The target is a bacterial metallopeptidase family protein.

Target sequence: MLVTFERHVERALATLPPDLARTLENLAILVEDENPEEPDLFGLFEEQEYLPATITIYRLPLVESFPDPEELEREIRITVLHEVAHYFGIDEDRLTELGYE

Starting binder sequence: MEDDEELELFFLFLFLGAAGGRVVDFPVLIRVYRRLSEDSRERLSEAWREQREAARDLARNYDYYSPEERREKLEEYERAFERYKEAVEEALR

A model of the two together, with the target as the first chain:
């Protein structure tokens, strides 16, 4: 019945062109409750050479900041695409434009 | 020095991390990386860089590439990612 937090993250990724999305194979996408060092942080992109890059989406600050379900889905999408833009090294606005038909 | 079990866990997470939803323990991974020979680290880092550059090229030029060029660049990415996975396997040996 209810759409899970993780489902919103998956939906955000599904907005990307399919062929571009296939280049995300070496990216790990994680959902965690919060960042202990930055509890208000919504998302974090991290990479080190030789390892898969990671995107972590933080559930509690997002849910607490956006109690309205439509606002929450929108902010999760913004957060996810912001971090994926770091992975690709392009502006978030450009990445969003590629996802619109 | 810790045993081969840690190294095996590290590379298991590399192969499974592409499936998403996995927690990666960076301190363990950094410790494993530091134990590789300098030659192995250089080859792994080079292969890693190649697959990332291929992904970034397709993203940066997506609107400028024709559908056929996008297909060619995706295939280039896939070959680079296979070379990265081979470099990981070689580093384990």
């Amino acid at each position: 019945m209810l759409v899970t937090f993780e489902r919103h993250v998956e939906r955000a990724l599904a907005t990307l062109p399919p062929d571009l999305a296939r280049t995300l194979e070496n990216l790990a996408i994680l959902v965690e409750d919060e960042n202990p060092e930055e509890p208000d942080l919504f998302g974090l992109f991290e990479e080190q050479e030789y390892l898969p890059a990671t995107i972590t989406i933080y559930r509690l600050p997002l849910v607490e900041s956006f109690p309205d379900p439509e606002e929450l889905e929108r902010e999760i999408r913004i957060t996810v695409l912001h971090e994926v833009a770091h992975y690709f090294g392009i502006d978030e606005d450009r990445l969003t434009e590629l996802g619109y038909e | 020095m810790e045993d081969d079990e840690e190294l095996e866990l590290f590379f298991l997470f590399l192969f499974l991390g592409a499936a998403g939803g996995r927690v990666v323990d960076f301190p363990v991974l950094i410790r494993v990386y530091r134990r590789l020979s300098e030659d192995s680290r250089e080859r792994l880092s080079e292969a890693w860089r190649e697959q990332r550059e291929a992904a970034r090229d397709l993203a940066r030029n997506y609107d400028y590439y024709s559908p056929e060029e996008r297909r060619e660049k995706l295939e280039e990415y896939e070959r680079a990612f296979e070379r990265y996975k081979e470099a990981v396997e070689e580093a384990l040996r």

All structures and binding outcomes described here are predicted in silico by a model, and none has been measured.

The first mutant combines Ile30Val, Leu58Gly and Leu74Ala. In the starting binder, Ile30 contacts target Gln48, Leu58 target Leu20, and Leu74 target Asp19 and Arg22. Predicted binding is greatly reduced, and the model finds no reliable pose. Lost packing and a helix-weakening glycine may both contribute. The starting binder remains the parent sequence.

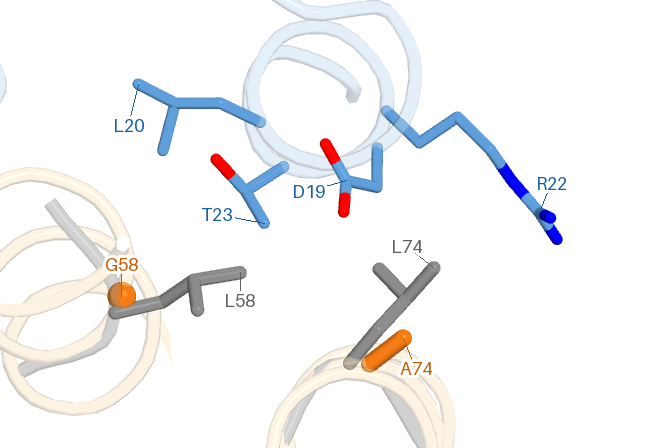
Leu74Ala and Leu58Gly, overlaid on the parent pose, with old side chains gray, new ones orange, and target Asp19, Leu20, Arg22 and Thr23 blue. Dashes in these pictures mark polar contacts in a single prediction; some don't hold up in repeat predictions, and the text doesn't count them.

Arg22Met, Ala55Ser and Tyr84Leu are made together. Binder Arg22 and Ala55 only graze the target, whereas Tyr84 lies against target Asn26 and Tyr50 and hydrogen-bonds to the latter's backbone. The mutant ranks far lower and cannot be placed with confidence. Leucine cannot form that hydrogen bond, a plausible cause that is not isolated here.

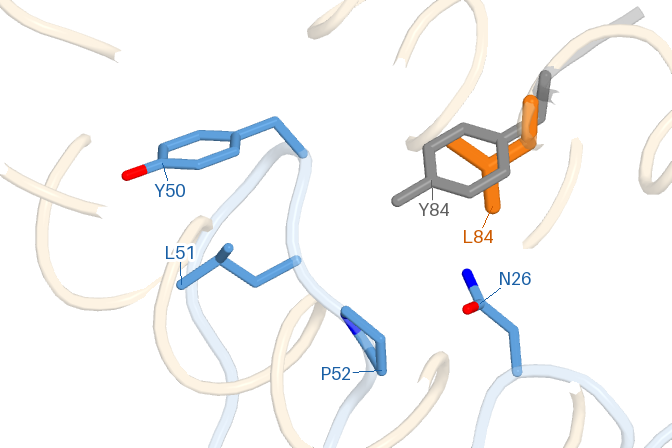
Tyr84Leu, overlaid on the parent pose, near target Asn26 and Tyr50.

Tyr77Leu replaces a third-helix residue that rests on target Thr23 and hydrogen-bonds to its backbone. The substitution is computed to be strongly unfavorable. No dependable pose remains, suggesting that hydrophobicity alone is insufficient here.

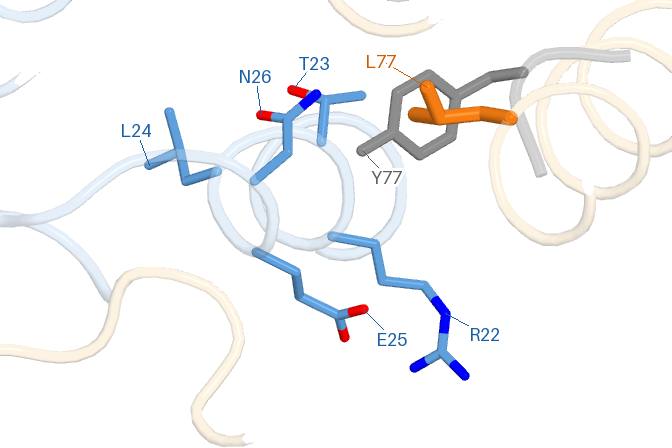
Tyr77Leu beside target Thr23 and Glu25.

Tyr77Asp puts a short, acidic side chain at the same contact with target Thr23. Predicted binding falls sharply, again without a settled pose. Aspartate probably lacks the reach, ring surface and hydrogen-bond donor that this site favors.

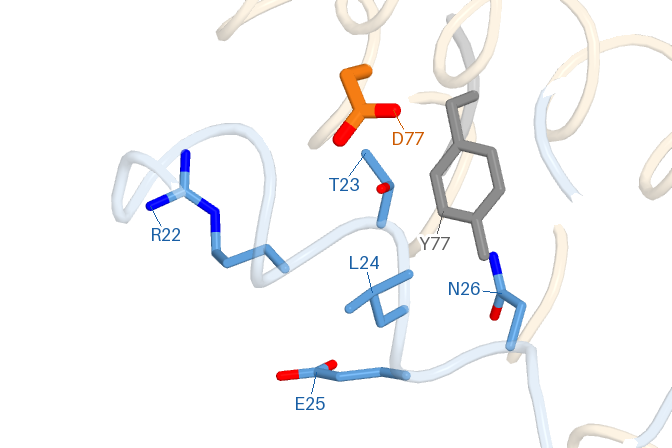
Tyr77Asp beside target Thr23 and Glu25.

Leu29Val shortens a first-helix residue touching target Leu51. Predicted binding is essentially unchanged, and the parent sequence is kept. Valine instead meets target Leu30, while binder Tyr33 leaves target Tyr50 and binder Asp25 approaches the like-charged target Glu6. This helix seems able to shift at little cost.

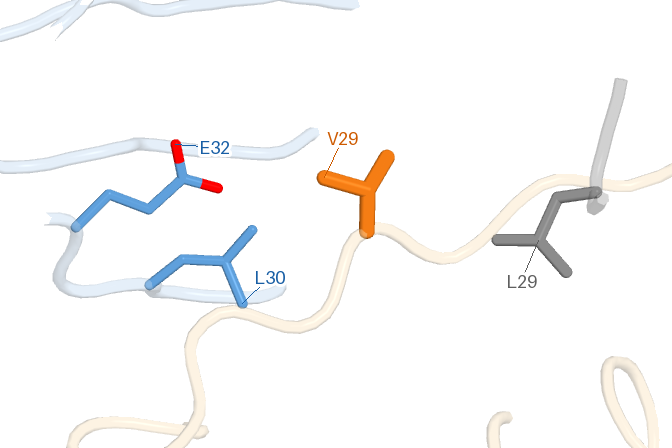
Leu29Val near target Leu30 and Glu32, with the parent overlaid on the mutant pose.

Arg56Lys alters a second-helix residue that forms a salt bridge with target Glu47, hydrogen-bonds to the backbone of target Tyr87 and touches target Phe88. The mutant ranks about level and is not retained. Lysine keeps only the Phe88 contact, while binder Arg41 gains one with target Tyr50. The polar contacts appear dispensable or compensated.

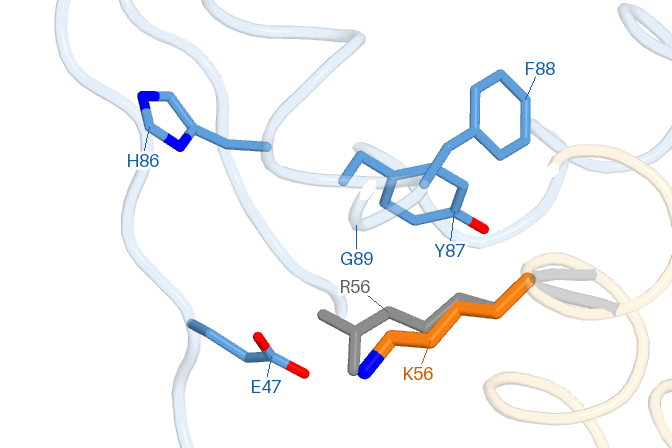
Arg56Lys with target Glu47, Tyr87 and Phe88.

Trp48Ser removes a second-helix ring that spans the target loop from Glu47 to Leu51 and hydrogen-bonds to the Leu51 backbone. The change is computed to be roughly neutral and is not carried forward. Serine merely brushes target Glu49, but binder Leu36 and Arg41 reach target Tyr50, and binder Gln51 hydrogen-bonds to target Asn26, possibly offsetting the loss.

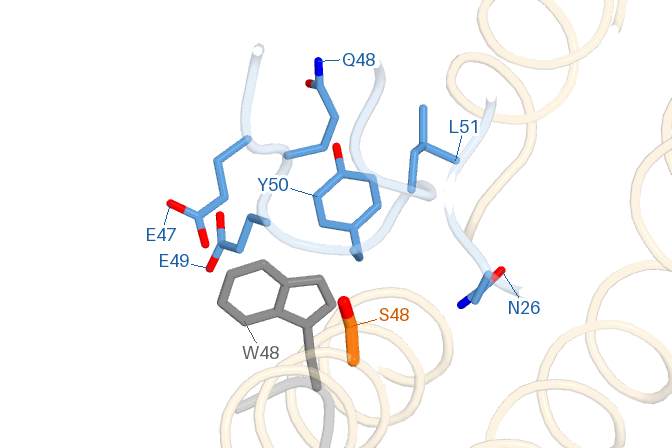
Trp48Ser against target Asn26 and Glu47 through Leu51.

Phe26His, Arg52Val and Tyr77His affect all three helices. Phe26 contacts target Glu46, Leu51 and Thr54, Arg52 engages target Glu47 and Tyr87, and Tyr77 sits on target Thr23. This mutant underperforms in silico. His26 makes no lasting contact, Val52 touches Tyr87 without arginine's salt bridge or hydrogen bond, and binder Trp48 shifts toward target Asn26 and Leu27. His77 loses its hydrogen bond but stays on Thr23, hinting that a ring partly substitutes for tyrosine.

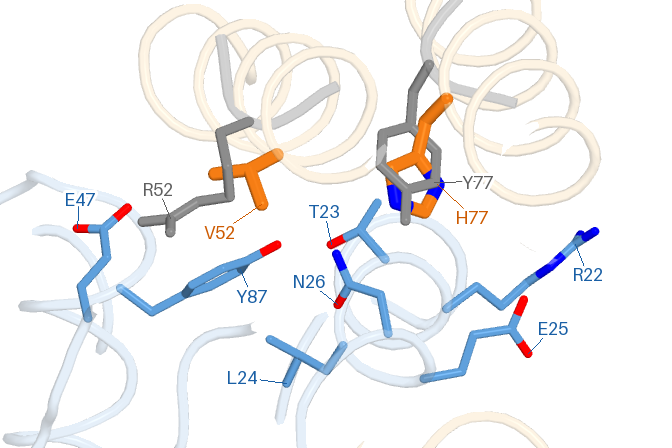
Tyr77His and Arg52Val with target Thr23, Glu47 and Tyr87.

The next mutant carries Trp48Gln, Tyr62Asn and Tyr84Met. Trp48 and Tyr84 both contact target Tyr50, while Tyr62 lies among target Pro17, Asp19, Leu20 and Leu98, hydrogen-bonding to Asp19. By the model, it is much less likely to bind. Gln48 retains some loop packing and hydrogen-bonds to target Asn26, which Met84 scarcely reaches, and Asn62 keeps only Leu98. Since serine is tolerated at position 48, the lost tyrosines are the likelier cause.

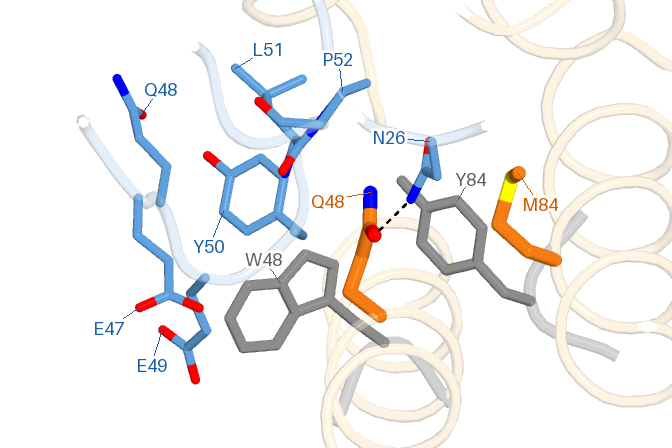
Trp48Gln and Tyr84Met with target Asn26, Tyr50 and Leu51.

Ala55Met lengthens a second-helix residue that lightly touches target Thr23 and Phe88. Predicted binding is improved. Methionine packs against both and against target Tyr87, probably filling a largely nonpolar gap. Binder Gln51 and Arg52 also gain hydrogen bonds to target Asn26, although Arg52 loses its bond to Tyr87. This mutant becomes the parent sequence.

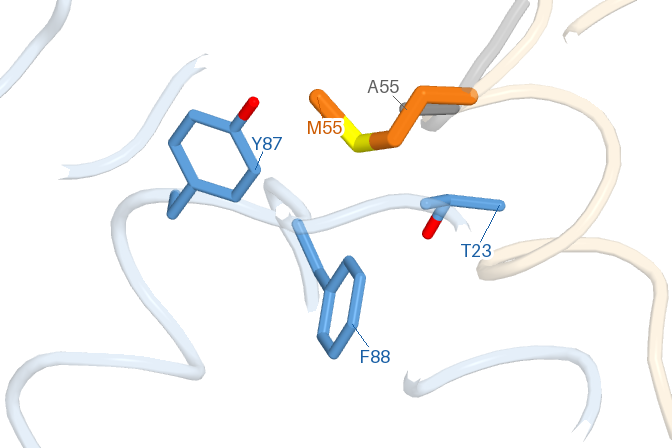
Ala55Met among target Thr23, Tyr87 and Phe88.

Trp48Phe, Ala59Phe and Glu78Trp follow. Trp48 lies along the target's Tyr50 loop, Ala59 touches target Phe88, and Glu78 forms a salt bridge with target Arg22. The combination is computed to be highly unfavorable and yields no trustworthy pose. Crowding at position 59 or the missing charge pair could be responsible.

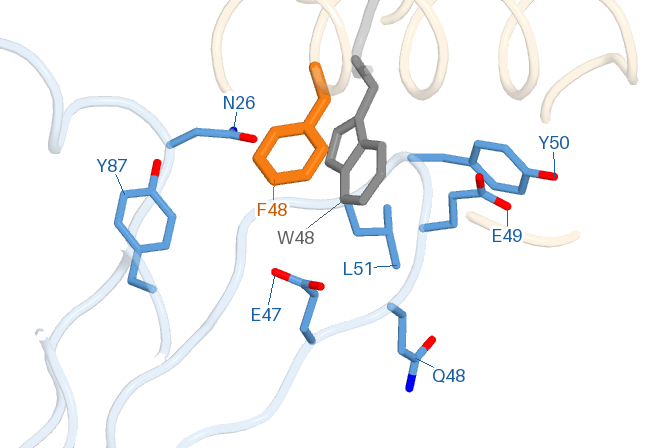
Trp48Phe, overlaid on the parent pose, near target Glu47 through Leu51.

Arg22Gln, Asp63Arg and Phe81Val are combined. Binder Arg22 skims target Ile29, Asp63 pairs with target Arg94, and Phe81 covers target Glu25 and Asn26. The mutant ranks far lower. Gln22 has no stable contact, Val81 hardly reaches its partners, and Arg63 sits near the positive Arg94 despite a new salt bridge to target Glu97. Repulsion and lost ring packing are both plausible causes.

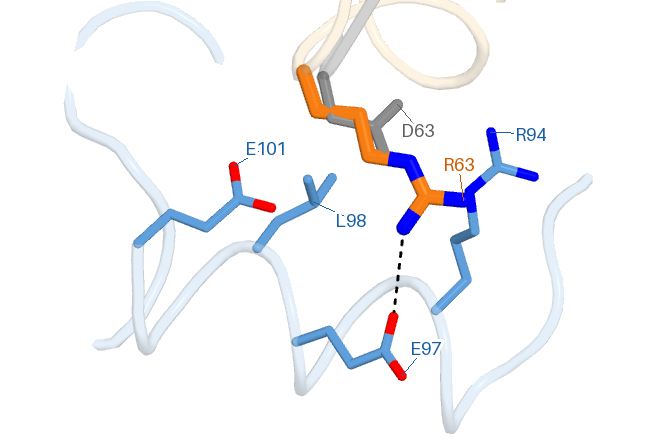
Asp63Arg near target Arg94 and Glu97.

Another mutant combines Leu36Ile, Ser45Leu and Leu58Phe. Loop residue Leu36 has no persistent target contact, while in the second helix Ser45 touches target Tyr50 and Leu58 target Leu20. It outperforms the parent sequence in silico. Ile36 remains unengaged, Leu45 contacts target Glu49 and Tyr50, and Phe58 spreads over target Asp19, Leu20 and Thr23. Broader packing may outweigh the loss of hydrogen bonds from binder Gln51 and Arg52 to target Asn26, though no single substitution can be credited. All three enter the parent sequence.

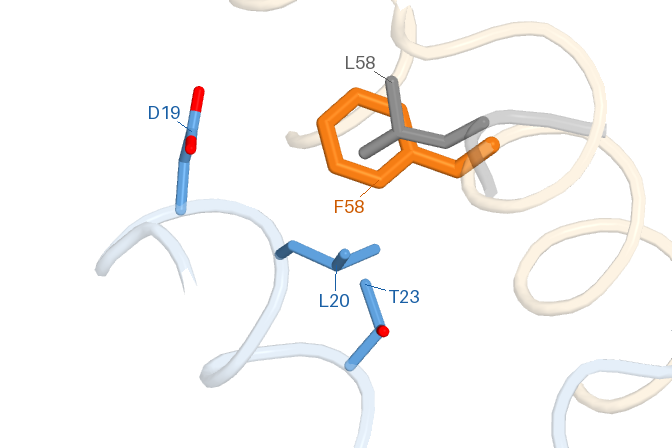
Leu58Phe against target Asp19, Leu20 and Thr23.

Arg41Lys changes a second-helix residue resting on target Tyr50. Predicted binding is about the same, and arginine stays. Lysine preserves the contact, suggesting that either long, basic side chain serves.

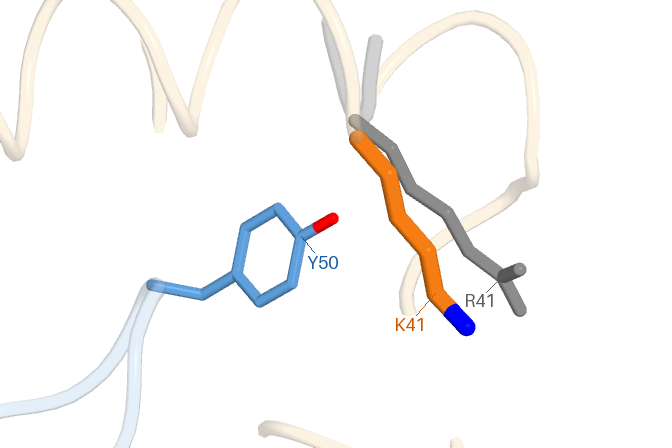
Arg41Lys beside target Tyr50.

Ala19Phe, Phe26Lys and Arg60Gln are introduced together. Loop residue Ala19 has no regular partner, Phe26 now only grazes target Gln48 and Thr54, and Arg60 contacts target Gly89, Ile90 and Arg94. The ranking hardly moves, so none is kept. Phe19 reaches target Glu25 and Asn26, Lys26 brushes target Val31, and Gln60 hydrogen-bonds to the backbone of target Phe88 and Gly89. The contacts do not explain why no gain follows.

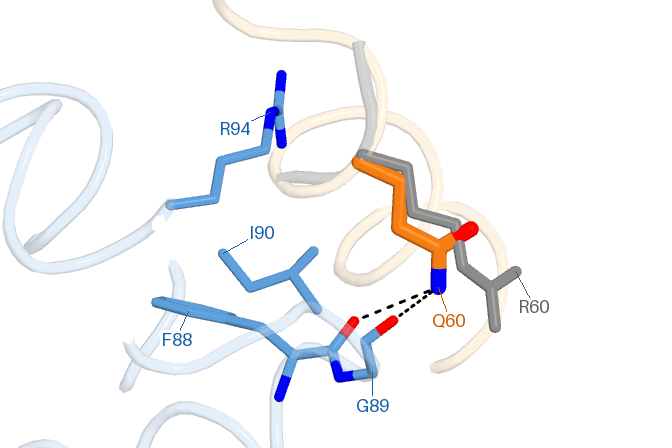
Arg60Gln with target Phe88, Gly89 and Ile90.

Arg60Gln is then made alone, at the same contact with target Gly89, Ile90 and Arg94. It is computed to be about neutral and is not adopted. Glutamine keeps these partners and adds a hydrogen bond to the backbone of target Phe88, so positive charge seems unnecessary here.

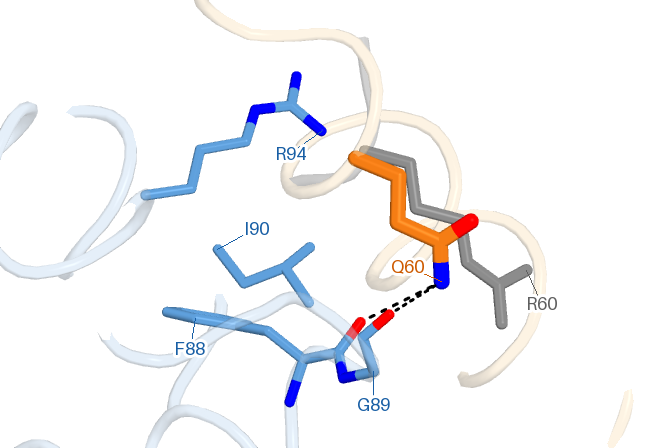
Arg60Gln with target Phe88, Gly89, Ile90 and Arg94.

Gln51Asn, Tyr62Asp and Leu74Tyr come next. Gln51 touches target Asn26, Tyr62 occupies the patch around target Asp19 and Leu20, and Leu74 meets target Asp19 and Arg22. Predicted binding is severely reduced, leaving the pose uncertain. Replacing a hydrogen-bonding ring with a negative charge near Asp19 is a likely contributor, although the other substitutions may also matter.

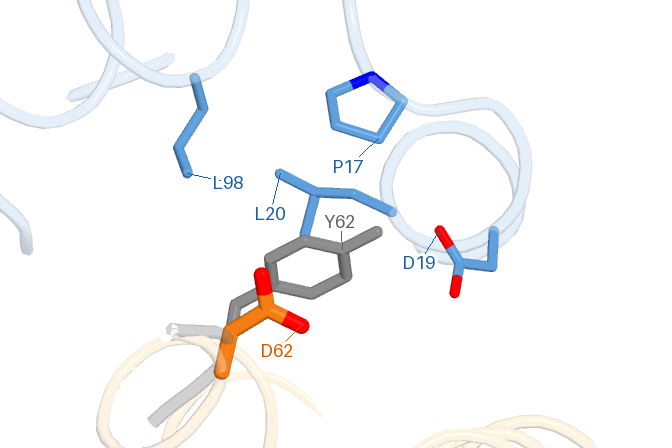
Tyr62Asp, overlaid on the parent pose, near target Pro17, Asp19, Leu20 and Leu98.

Ala19Phe alone enlarges a binder loop residue that lacks a lasting target contact. The mutant is about as likely to bind, by the model, and is set aside. Phe19 meets target Glu25 and binder Phe13 meets target Pro52, but packing from a presumably flexible loop may be worth little.

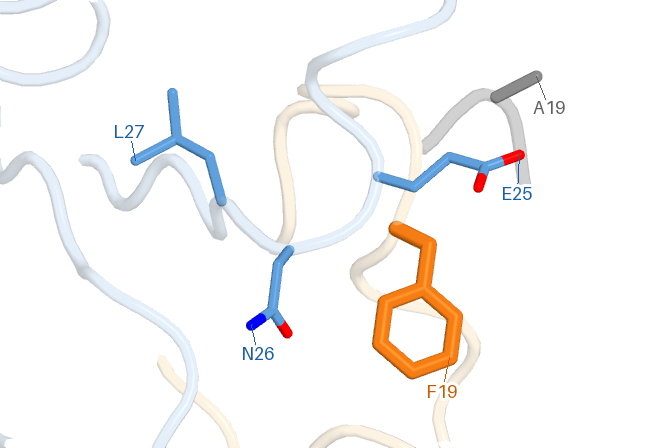
Ala19Phe near target Glu25 and Asn26, with the parent overlaid on the mutant pose.

Phe26Lys, Gln51Glu and Val88Ala are made together. Of the original binder residues, only Gln51 contacts the target appreciably, at Asn26. Predicted binding is effectively unchanged, and the parent sequence stands. Glu51 keeps that contact and adds a hydrogen bond, while Lys26 and Ala88 have no steady partners. Gains and losses of polar contacts elsewhere may cancel.

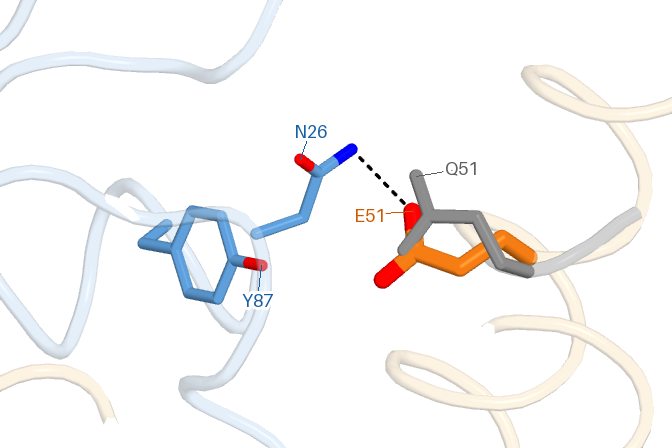
Gln51Glu near target Asn26 and Tyr87.

The best design carries Leu36Ile, Ser45Leu, Ala55Met and Leu58Phe. It ranks far higher in silico than the starting binder, and its interface is confidently predicted.

Final binder sequence: MEDDEELELFFLFLFLGAAGGRVVDFPVLIRVYRRISEDSRERLLEAWREQREAMRDFARNYDYYSPEERREKLEEYERAFERYKEAVEEALR

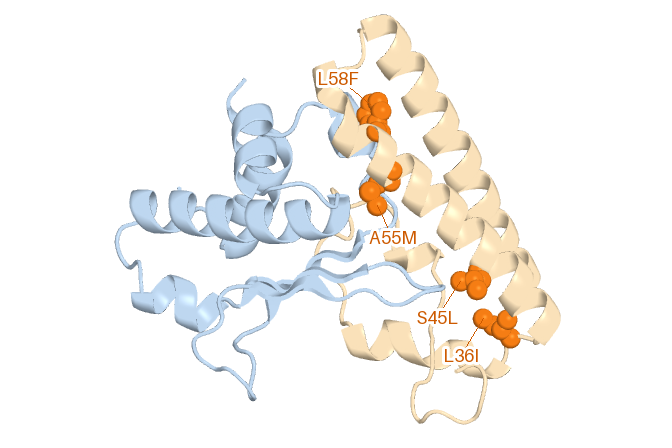
The final complex, with the target pale blue, the binder pale orange and side chains that differ from the start as orange spheres.

The predictions favor an interface carried by the binder's second and third helices, with ample nonpolar packing: Met55 against target Thr23, Tyr87 and Phe88 and, on joint evidence, Phe58 by target Leu20 and Leu45 by target Tyr50. They most clearly favor keeping Tyr77, which offers target Thr23 both a ring and a hydrogen bond. Combined mutants also point to the aromatic Tyr62, Phe81 and Tyr84, to Leu74, and to Glu78 opposite target Arg22. Binder positions 29, 41, 48, 56 and 60 each tolerate a substitution, and a ring at loop position 19 brings no predicted gain. The model disfavors leucine or aspartate at position 77 and, less certainly, glycine at 58, bulk at 59, and like charges facing target Asp19 or Arg94.